Researcher: The target is a Mor transcription activator domain-containing protein from Levilactobacillus, possibly just one domain of it, and the binder is a nanobody.

Target sequence: MNLDEIENWQGLYRELAQVVGPEVTKTLCAYYGGSQVNFPKRLWDPQREALTIQREWVAGTSVSQLARQHNYSSRTIRRILAKFSA

Starting nanobody: QVQLVESGGGLVQAGGSLRLSCAASGFTLKIILSRWYRQAPGKEREWVAAILVASGSTYYADSVKGRFTISRDNAKNTVYLQMNSLKPEDTAVYYCNVVARDRGENLYDYWGQGTQVTVSA

In silico complex, binder last:
């Protein structure tokens, strides 16, 4: 069995190899094999993103622009900003 | 009736100083942010400085850092802009802006009429 052929890999690792390539997939398997990992929907740190949103808002960026730029609803933007007015 | 009234503008020579004031009256909503903007002839309005009312944190556009200072007197409900080391490029109409919040999450912007600042070479 040739372990360098992704056809011989478990289904999850074959799918990952299609997305990120076989070498990154091997690294993920070595680091996280046997682990349960939840991938958050958003890549960015939520606290750092909230600070960025606040700085843009104080500089005049509207709630609707912030919502579009950060892929949030306007309600979520207002909730983030409310933390800075308390 | 909500009002924002700017004052303190005028003509000054380069290197001089001016202090702008913006007095807020008639607000029943909680003011949470005060800002200054400016608009030079033929240009778009640009943000200059901001102060968060609750924390007192201040923010400045790069073009004015180290020269301008925003401050707020909460008892008088008045925001100030101390402008030092003025340059001809600071010539503009300066506008006061406040953002107020209702008991929920809604935010409302209010604008003053503007005050002219002219900096001669």
């Amino acid at each position: 069995m040739n372990l360098d052929e992704i056809e011989n890999w478990q289904g999850l690792y074959r799918e990952l190899a299609q997305v990120v390539g076989p070498e990154v997939t091997k690294t993920l398997c070595a680091y996280y094999g046997g682990s349960q990992v939840n991938f958050p929907k958003r890549l960015w740190d939520p606290q750092r993103e909230a600070l960025t949103i606040q700085r843009e808002w104080v500089a005049g960026t509207s709630v609707s622009q912030l919502a579009r730029q950060h892929n949030y609803s306007s309600r979520t933007i207002r909730r983030i900003l409310a933390k800075f007015s308390a | 009736q909500v009002q924002l009234v700017e004052s303190g503008g005028g003509l000054v020579q380069a290197g001089g100083s001016l202090r702008l004031s913006c007095a807020a009256s008639g607000f029943t909503l909680k003011i949470i942010l005060s800002r200054w903007y400016r608009q030079a002839p033929g240009k778009e309005r640009e943000w200059v400085a901001a102060i968060l009312v609750a924390s007192g944190s201040t923010y400045y556009a790069d073009s004015v850092k180290g020269r301008f200072t925003i401050s707020r007197d909460n008892a008088k409900n008045t925001v100030y802009l101390q402008m030092n080391s003025l340059k001809p490029e600071d010539t503009a109409v300066y506008y006061c802006n406040v953002v107020a919040r209702d008991r929920g999450e809604n935010l409302y912007d209010y604008w003053g009429q503007g005050t002219q600042v002219t900096v001669s070479a």

Numbering runs sequentially along each chain, not by an antibody scheme. Where is the site?

Modeller: It is mostly helical, spanning the target's W57, V58 and A59 and its stretch from R78 to S85. All three CDRs and the binder's framework W47 reach it. Every structure and outcome here is computed, with no experimental test.

Researcher: What do I32V and L107F do together?

Modeller: They give a predicted gain and become part of the incumbent, our best design so far. In CDR1, V32 keeps contact with the target's S85 but loses W57. In CDR3, L107 touches the target's W57 and L81, and F107 adds R78 and A82. The larger ring may fill this mostly nonpolar patch better, though the mutations aren't separated.

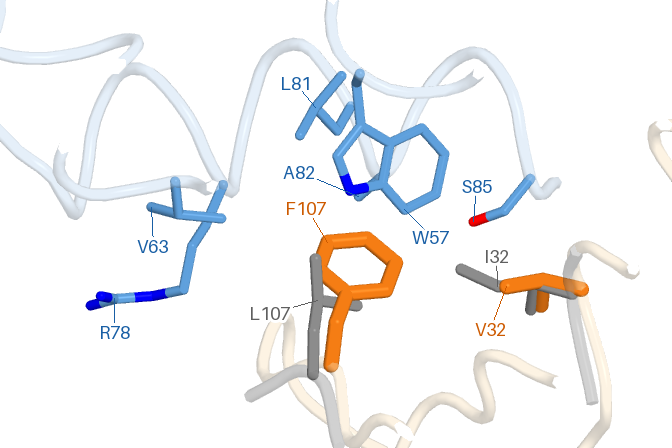
L107F and I32V near target W57, R78, L81, A82 and S85, with old side chains gray, new ones orange and target residues blue. Only one of the repeated predictions is pictured each time, with dashes for its possible hydrogen bonds; a bond that most other predictions lack is treated as absent in the text.

Researcher: What about L33A with R101Q?

Modeller: That variant scores far below the incumbent. Shortening CDR1's L33 keeps the target's W57 but loses V58. In CDR3, R101 hydrogen-bonds to the target's S85 and A82 backbone, whereas Q101 only grazes them. Either mutation could be responsible.

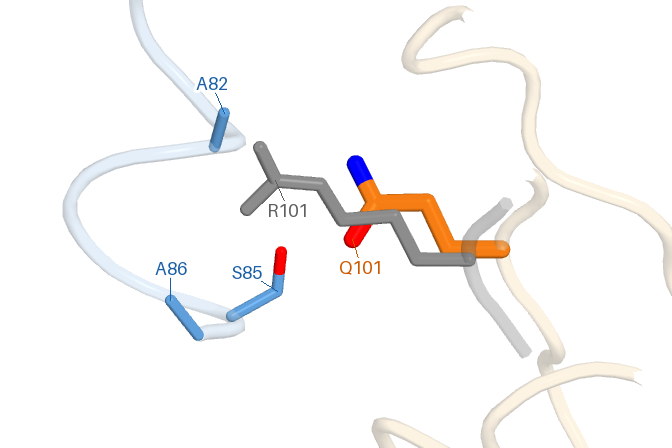
R101Q beside target A82, S85 and A86.

Researcher: And L33S, L52I, V99Y and N106Q?

Modeller: Predicted binding is much weaker, with no reliable placement of the nanobody. The original L33, L52 and V99 make nonpolar contacts around the target's W57 and V58. A polar serine or bulky tyrosine may fit poorly there, but no single cause stands out.

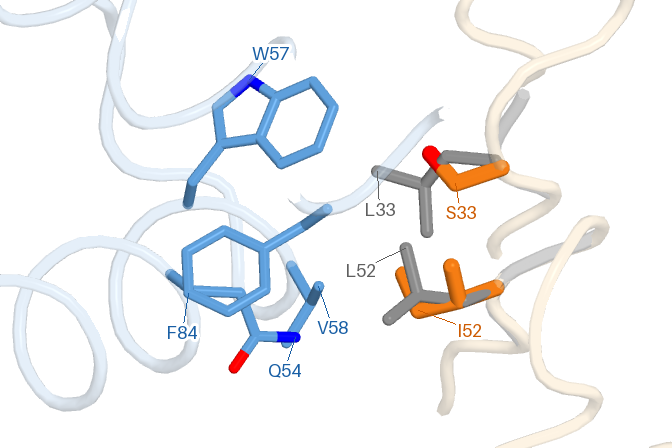
L52I and L33S laid onto the incumbent's pose, near target Q54, W57, V58 and F84.

Researcher: How does R35V fare?

Modeller: It is a large predicted loss. CDR1's R35 hydrogen-bonds to the backbone of the target's W57 and V58. Valine's side chain cannot donate such bonds, which may be why no dependable pose emerges.

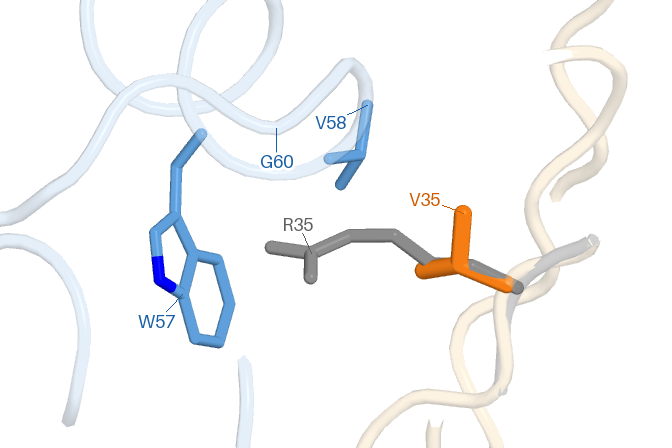
R35V overlaid on the incumbent's pose, beside target W57, V58 and G60.

Researcher: What happens with R101M?

Modeller: It is predicted to strengthen binding and is carried forward. Methionine gives up arginine's hydrogen bonds but lies against the target's A82 and S85. The binder's E105 also trades side-chain packing for a backbone hydrogen bond with the target's R78. A flexible nonpolar chain seems to suit position 101, perhaps because it costs less to shield from water.

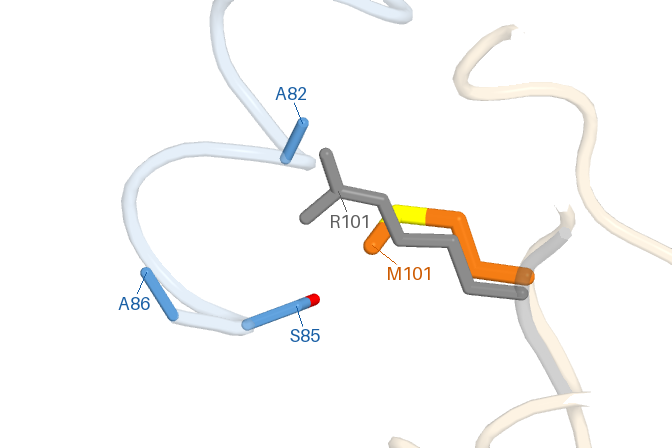
R101M with target A82, S85 and A86.

Researcher: Next, A50S, L52N, S57D and E105D?

Modeller: The variant scores above the incumbent and replaces it. In CDR2, S50 keeps alanine's contact with the target's V58 and adds a hydrogen bond to its backbone. N52 exchanges leucine's V58 contact for a bond to the target's F84 backbone. The binder's position 57 has no steady contact either way, and D105 keeps glutamate's contacts with the target's R78 and A82. The new bonds may outweigh those lost by the binder's K30 and Y59, but no mutation can be credited alone.

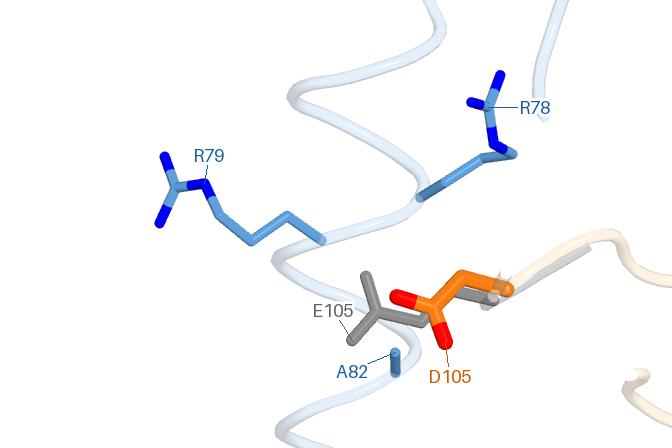
E105D near target R78, R79 and A82.

Researcher: What does Y59K do?

Modeller: It is predicted to diminish binding sharply. At this CDR2 position, both tyrosine and lysine touch the target's V58, so the contacts alone don't explain it. A broad ring may cover valine better than a charged chain.

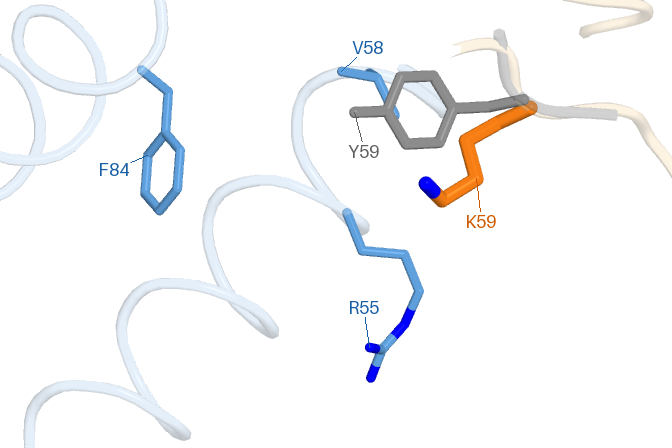
Y59K alongside target R55, V58 and F84.

Researcher: And N52F with Y59N?

Modeller: The pair scores far below the incumbent. F52 loses the bond to the target's F84 backbone but spreads over Q54, W57, V58, F84 and S85, while the binder's N59 still touches V58. Wider contact need not help, and losing either the bond or the tyrosine ring could explain this.

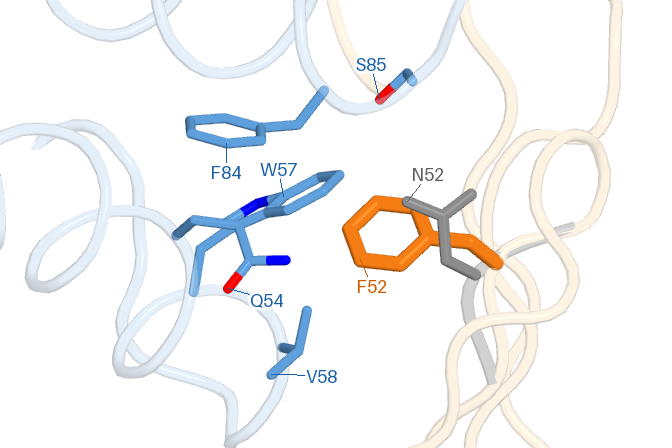
N52F among target Q54, W57, V58, F84 and S85.

Researcher: How about K30A and L33R?

Modeller: They bring a large predicted loss, and the pose becomes uncertain. CDR1's K30 only brushes the target's S85, whereas L33 rests against W57 and V58. A charge on that nonpolar surface is the likelier problem, though it isn't isolated.

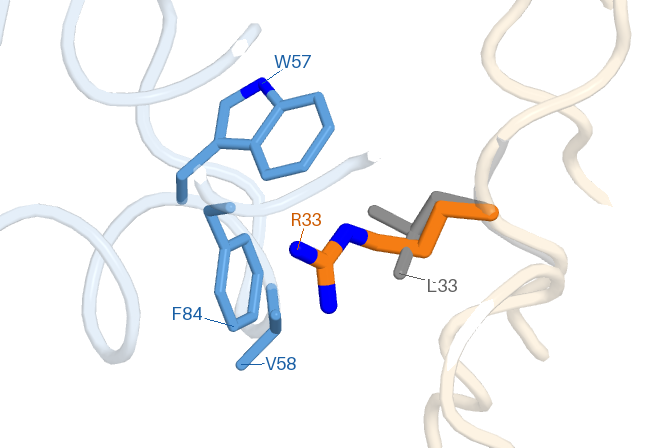
L33R superimposed on the incumbent's pose, near target W57, V58 and F84.

Researcher: Take V32I, S50W, V99A and N106Y.

Modeller: Predicted binding is far weaker, without a trustworthy pose. Tryptophan may crowd the spot where S50 bonds to the target's V58, and alanine may fall short of the target's W57, which V99 reaches. The other mutations could contribute too.

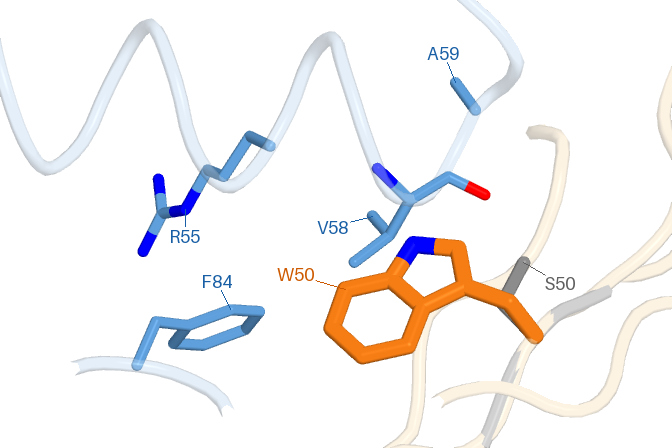
S50W laid onto the incumbent's pose, by target R55, V58, A59 and F84.

Researcher: What of R35W, S50T, Y59V and N106Q?

Modeller: This variant scores far lower and cannot be placed with confidence. The binder's R35, S50 and Y59 all meet the target's V58, through backbone bonds or packing. Changing them together plausibly disrupts that cluster.

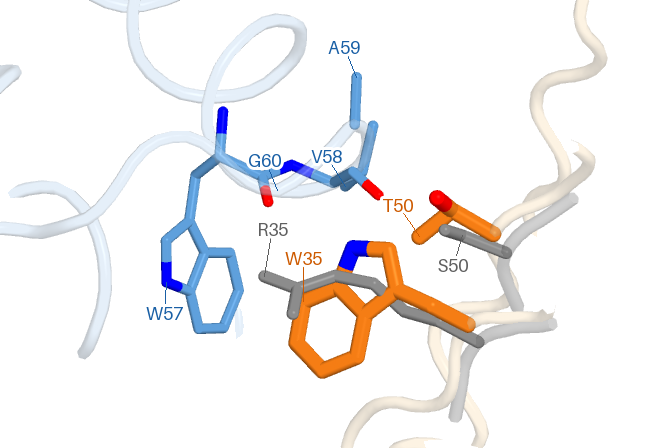
R35W and S50T overlaid on the incumbent's pose, near target W57, V58, A59 and G60.

Researcher: And L33V, N52K, N106R and F107Y?

Modeller: They are predicted to weaken binding greatly, leaving the pose unresolved. They alter L33 and F107, which both touch the target's W57, and remove the asparagine bonded to its F84 backbone. R106 might also repel the target's R78, but the causes are entangled.

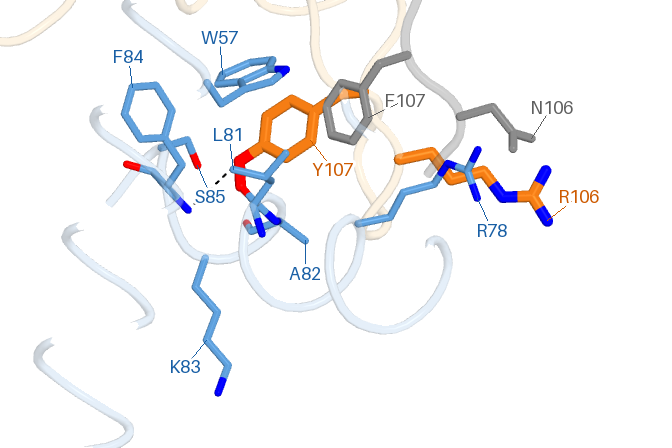
F107Y and N106R with target W57, R78, L81, A82 and S85.

Researcher: What does F107E give?

Modeller: A large predicted loss. The ring's contacts with the target's W57, R78, L81 and A82 vanish, and glutamate bonds to the target's V63 backbone instead. The binder's V32 and V99 lose their packing too. A carboxylate seems a poor substitute for nonpolar bulk.

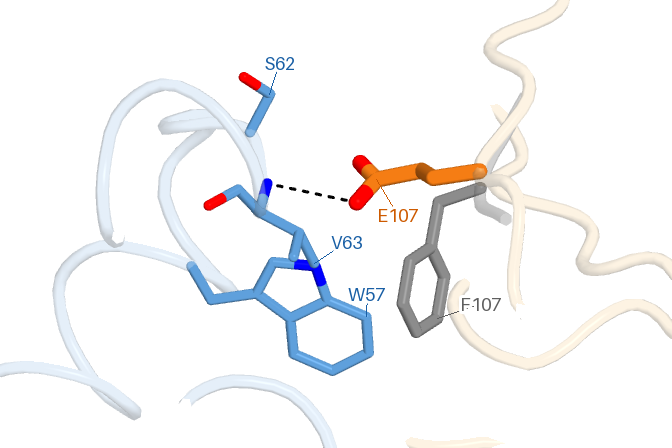
F107E near target W57, S62 and V63, with the incumbent laid onto the new pose.

Researcher: How do V32H, L33A, R35S and D105E do?

Modeller: They score far below the incumbent, with no credible pose. Replacing L33 and R35 probably strips both packing and backbone bonds from the target's W57 and V58, though the other mutations can't be cleared.

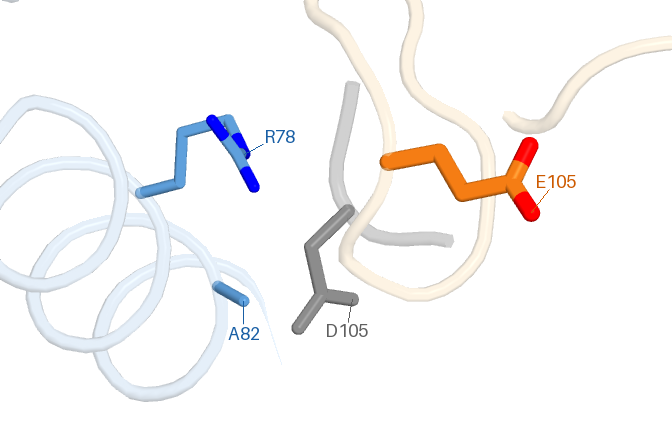
D105E superimposed on the incumbent's pose, beside target R78 and A82.

Researcher: What about F107Y alone?

Modeller: Predicted binding is weaker. Tyrosine keeps the target's W57, R78 and L81, adds V63 and hydrogen-bonds to the A82 backbone, but both it and the binder's D105 stop packing against A82. The bond may not repay the cost of fitting a hydroxyl here.

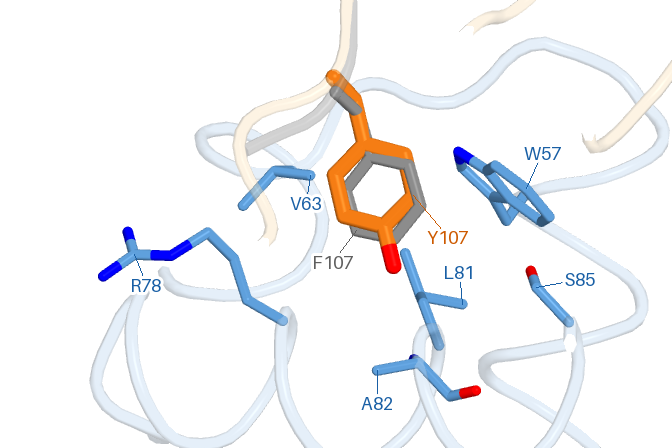
F107Y amid target W57, V63, R78, L81, A82 and S85.

Researcher: And R35E?

Modeller: It is predicted to diminish binding greatly. The bonds to the target's W57 and V58 backbone disappear, and the nanobody adopts a different pose, with E35 forming a salt bridge to the target's R78. Backbone carbonyls need a donor, which glutamate presumably cannot supply.

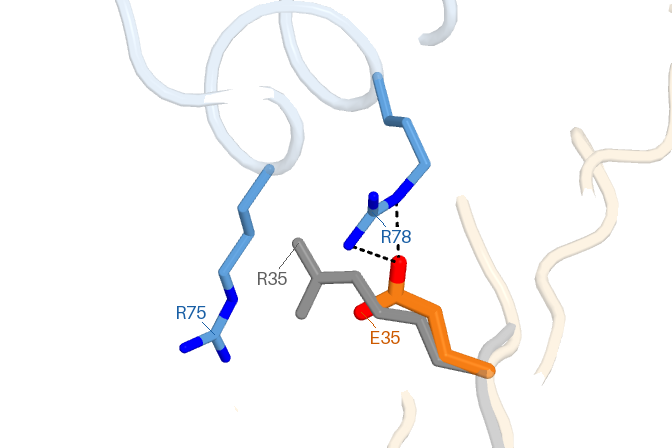
R35E near target R75 and R78, with the incumbent laid onto the new pose.

Researcher: What does N106F change?

Modeller: It scores about level with the incumbent, which stays. In CDR3, N106 skims the target's R78, and phenylalanine settles against it, but the binder's D105 loses its backbone bond to R78. The effects may cancel.

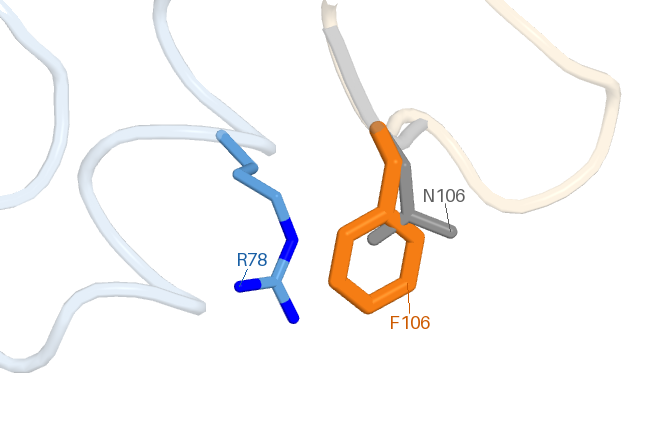
N106F beside target R78.

Researcher: How does R35G fare?

Modeller: It scores far lower, and no reliable pose is found. Without a side chain, nothing replaces arginine's bonds to the target's W57 and V58. Like valine and glutamate, glycine points to a need for a long donor.

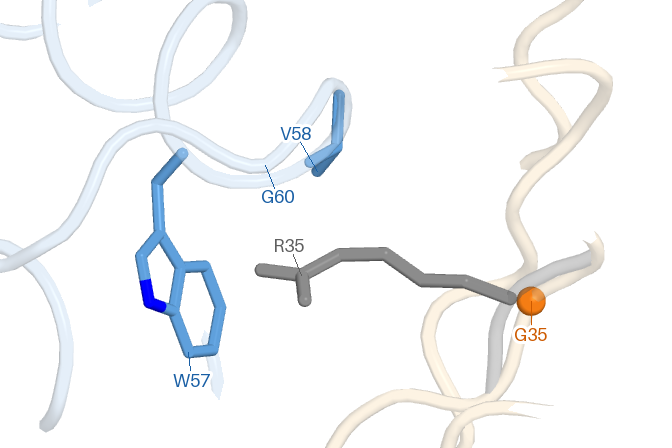
R35G overlaid on the incumbent's pose, near target W57, V58 and G60.

Researcher: And F107R?

Modeller: Predicted binding is much weaker, and the placement is uncertain. Arginine puts a charge where phenylalanine meets the target's W57 and L81, close to its positive R78. With glutamate also faring badly, this patch appears to disfavor either charge.

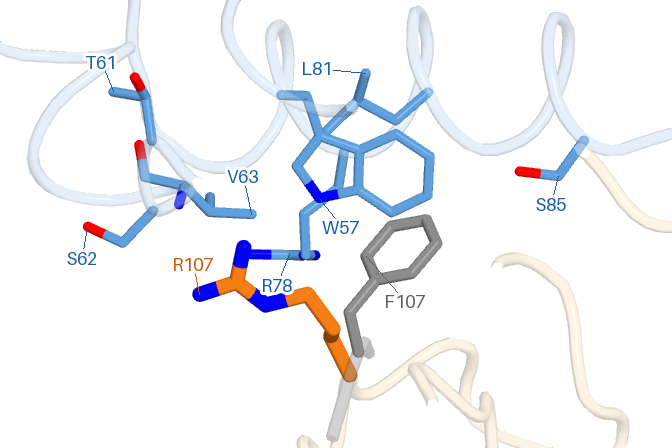
F107R laid onto the incumbent's pose, near target W57, V63, R78, L81 and S85.

Researcher: Which design is best overall?

Modeller: The one carrying I32V, A50S, L52N, S57D, R101M, E105D and L107F. It scores far above the start, with a confidently predicted interface.

Final sequence: QVQLVESGGGLVQAGGSLRLSCAASGFTLKIVLSRWYRQAPGKEREWVASINVASGDTYYADSVKGRFTISRDNAKNTVYLQMNSLKPEDTAVYYCNVVAMDRGDNFYDYWGQGTQVTVSA

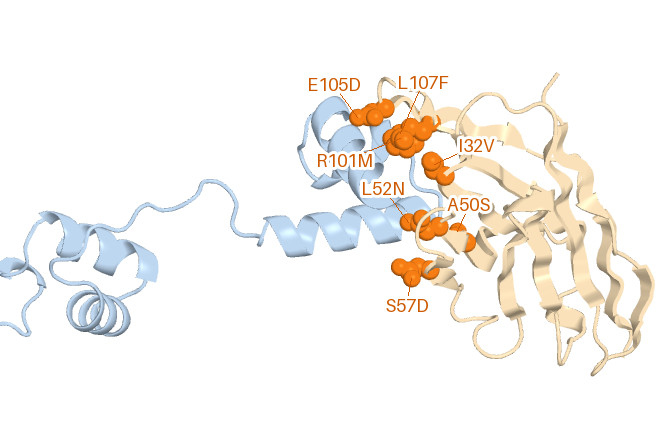
The whole final complex, target pale blue and binder pale orange, with side chains that differ from the start as orange spheres.

Researcher: So what does this target want from a binder?

Modeller: The predictions favor nonpolar cover for its side chains and hydrogen bonds to its backbone. Single mutations give the clearest support for the binder's R35 as a donor to the target's W57 and V58, F107 against W57, R78, L81 and A82, Y59 over V58, and M101 beside A82.

The binder's W47 also bonds to the target's V58 but is never varied. Support for nonpolar L33 and V99 at the target's W57, and for small polar S50 and N52 at its V58 and F84 backbone, comes only from combined mutations.

The predictions argue against replacing the binder's R35, putting a charge or hydroxyl at 107, swapping Y59 for lysine and, less certainly, shrinking or charging L33. An added contact that displaces an existing one may gain nothing.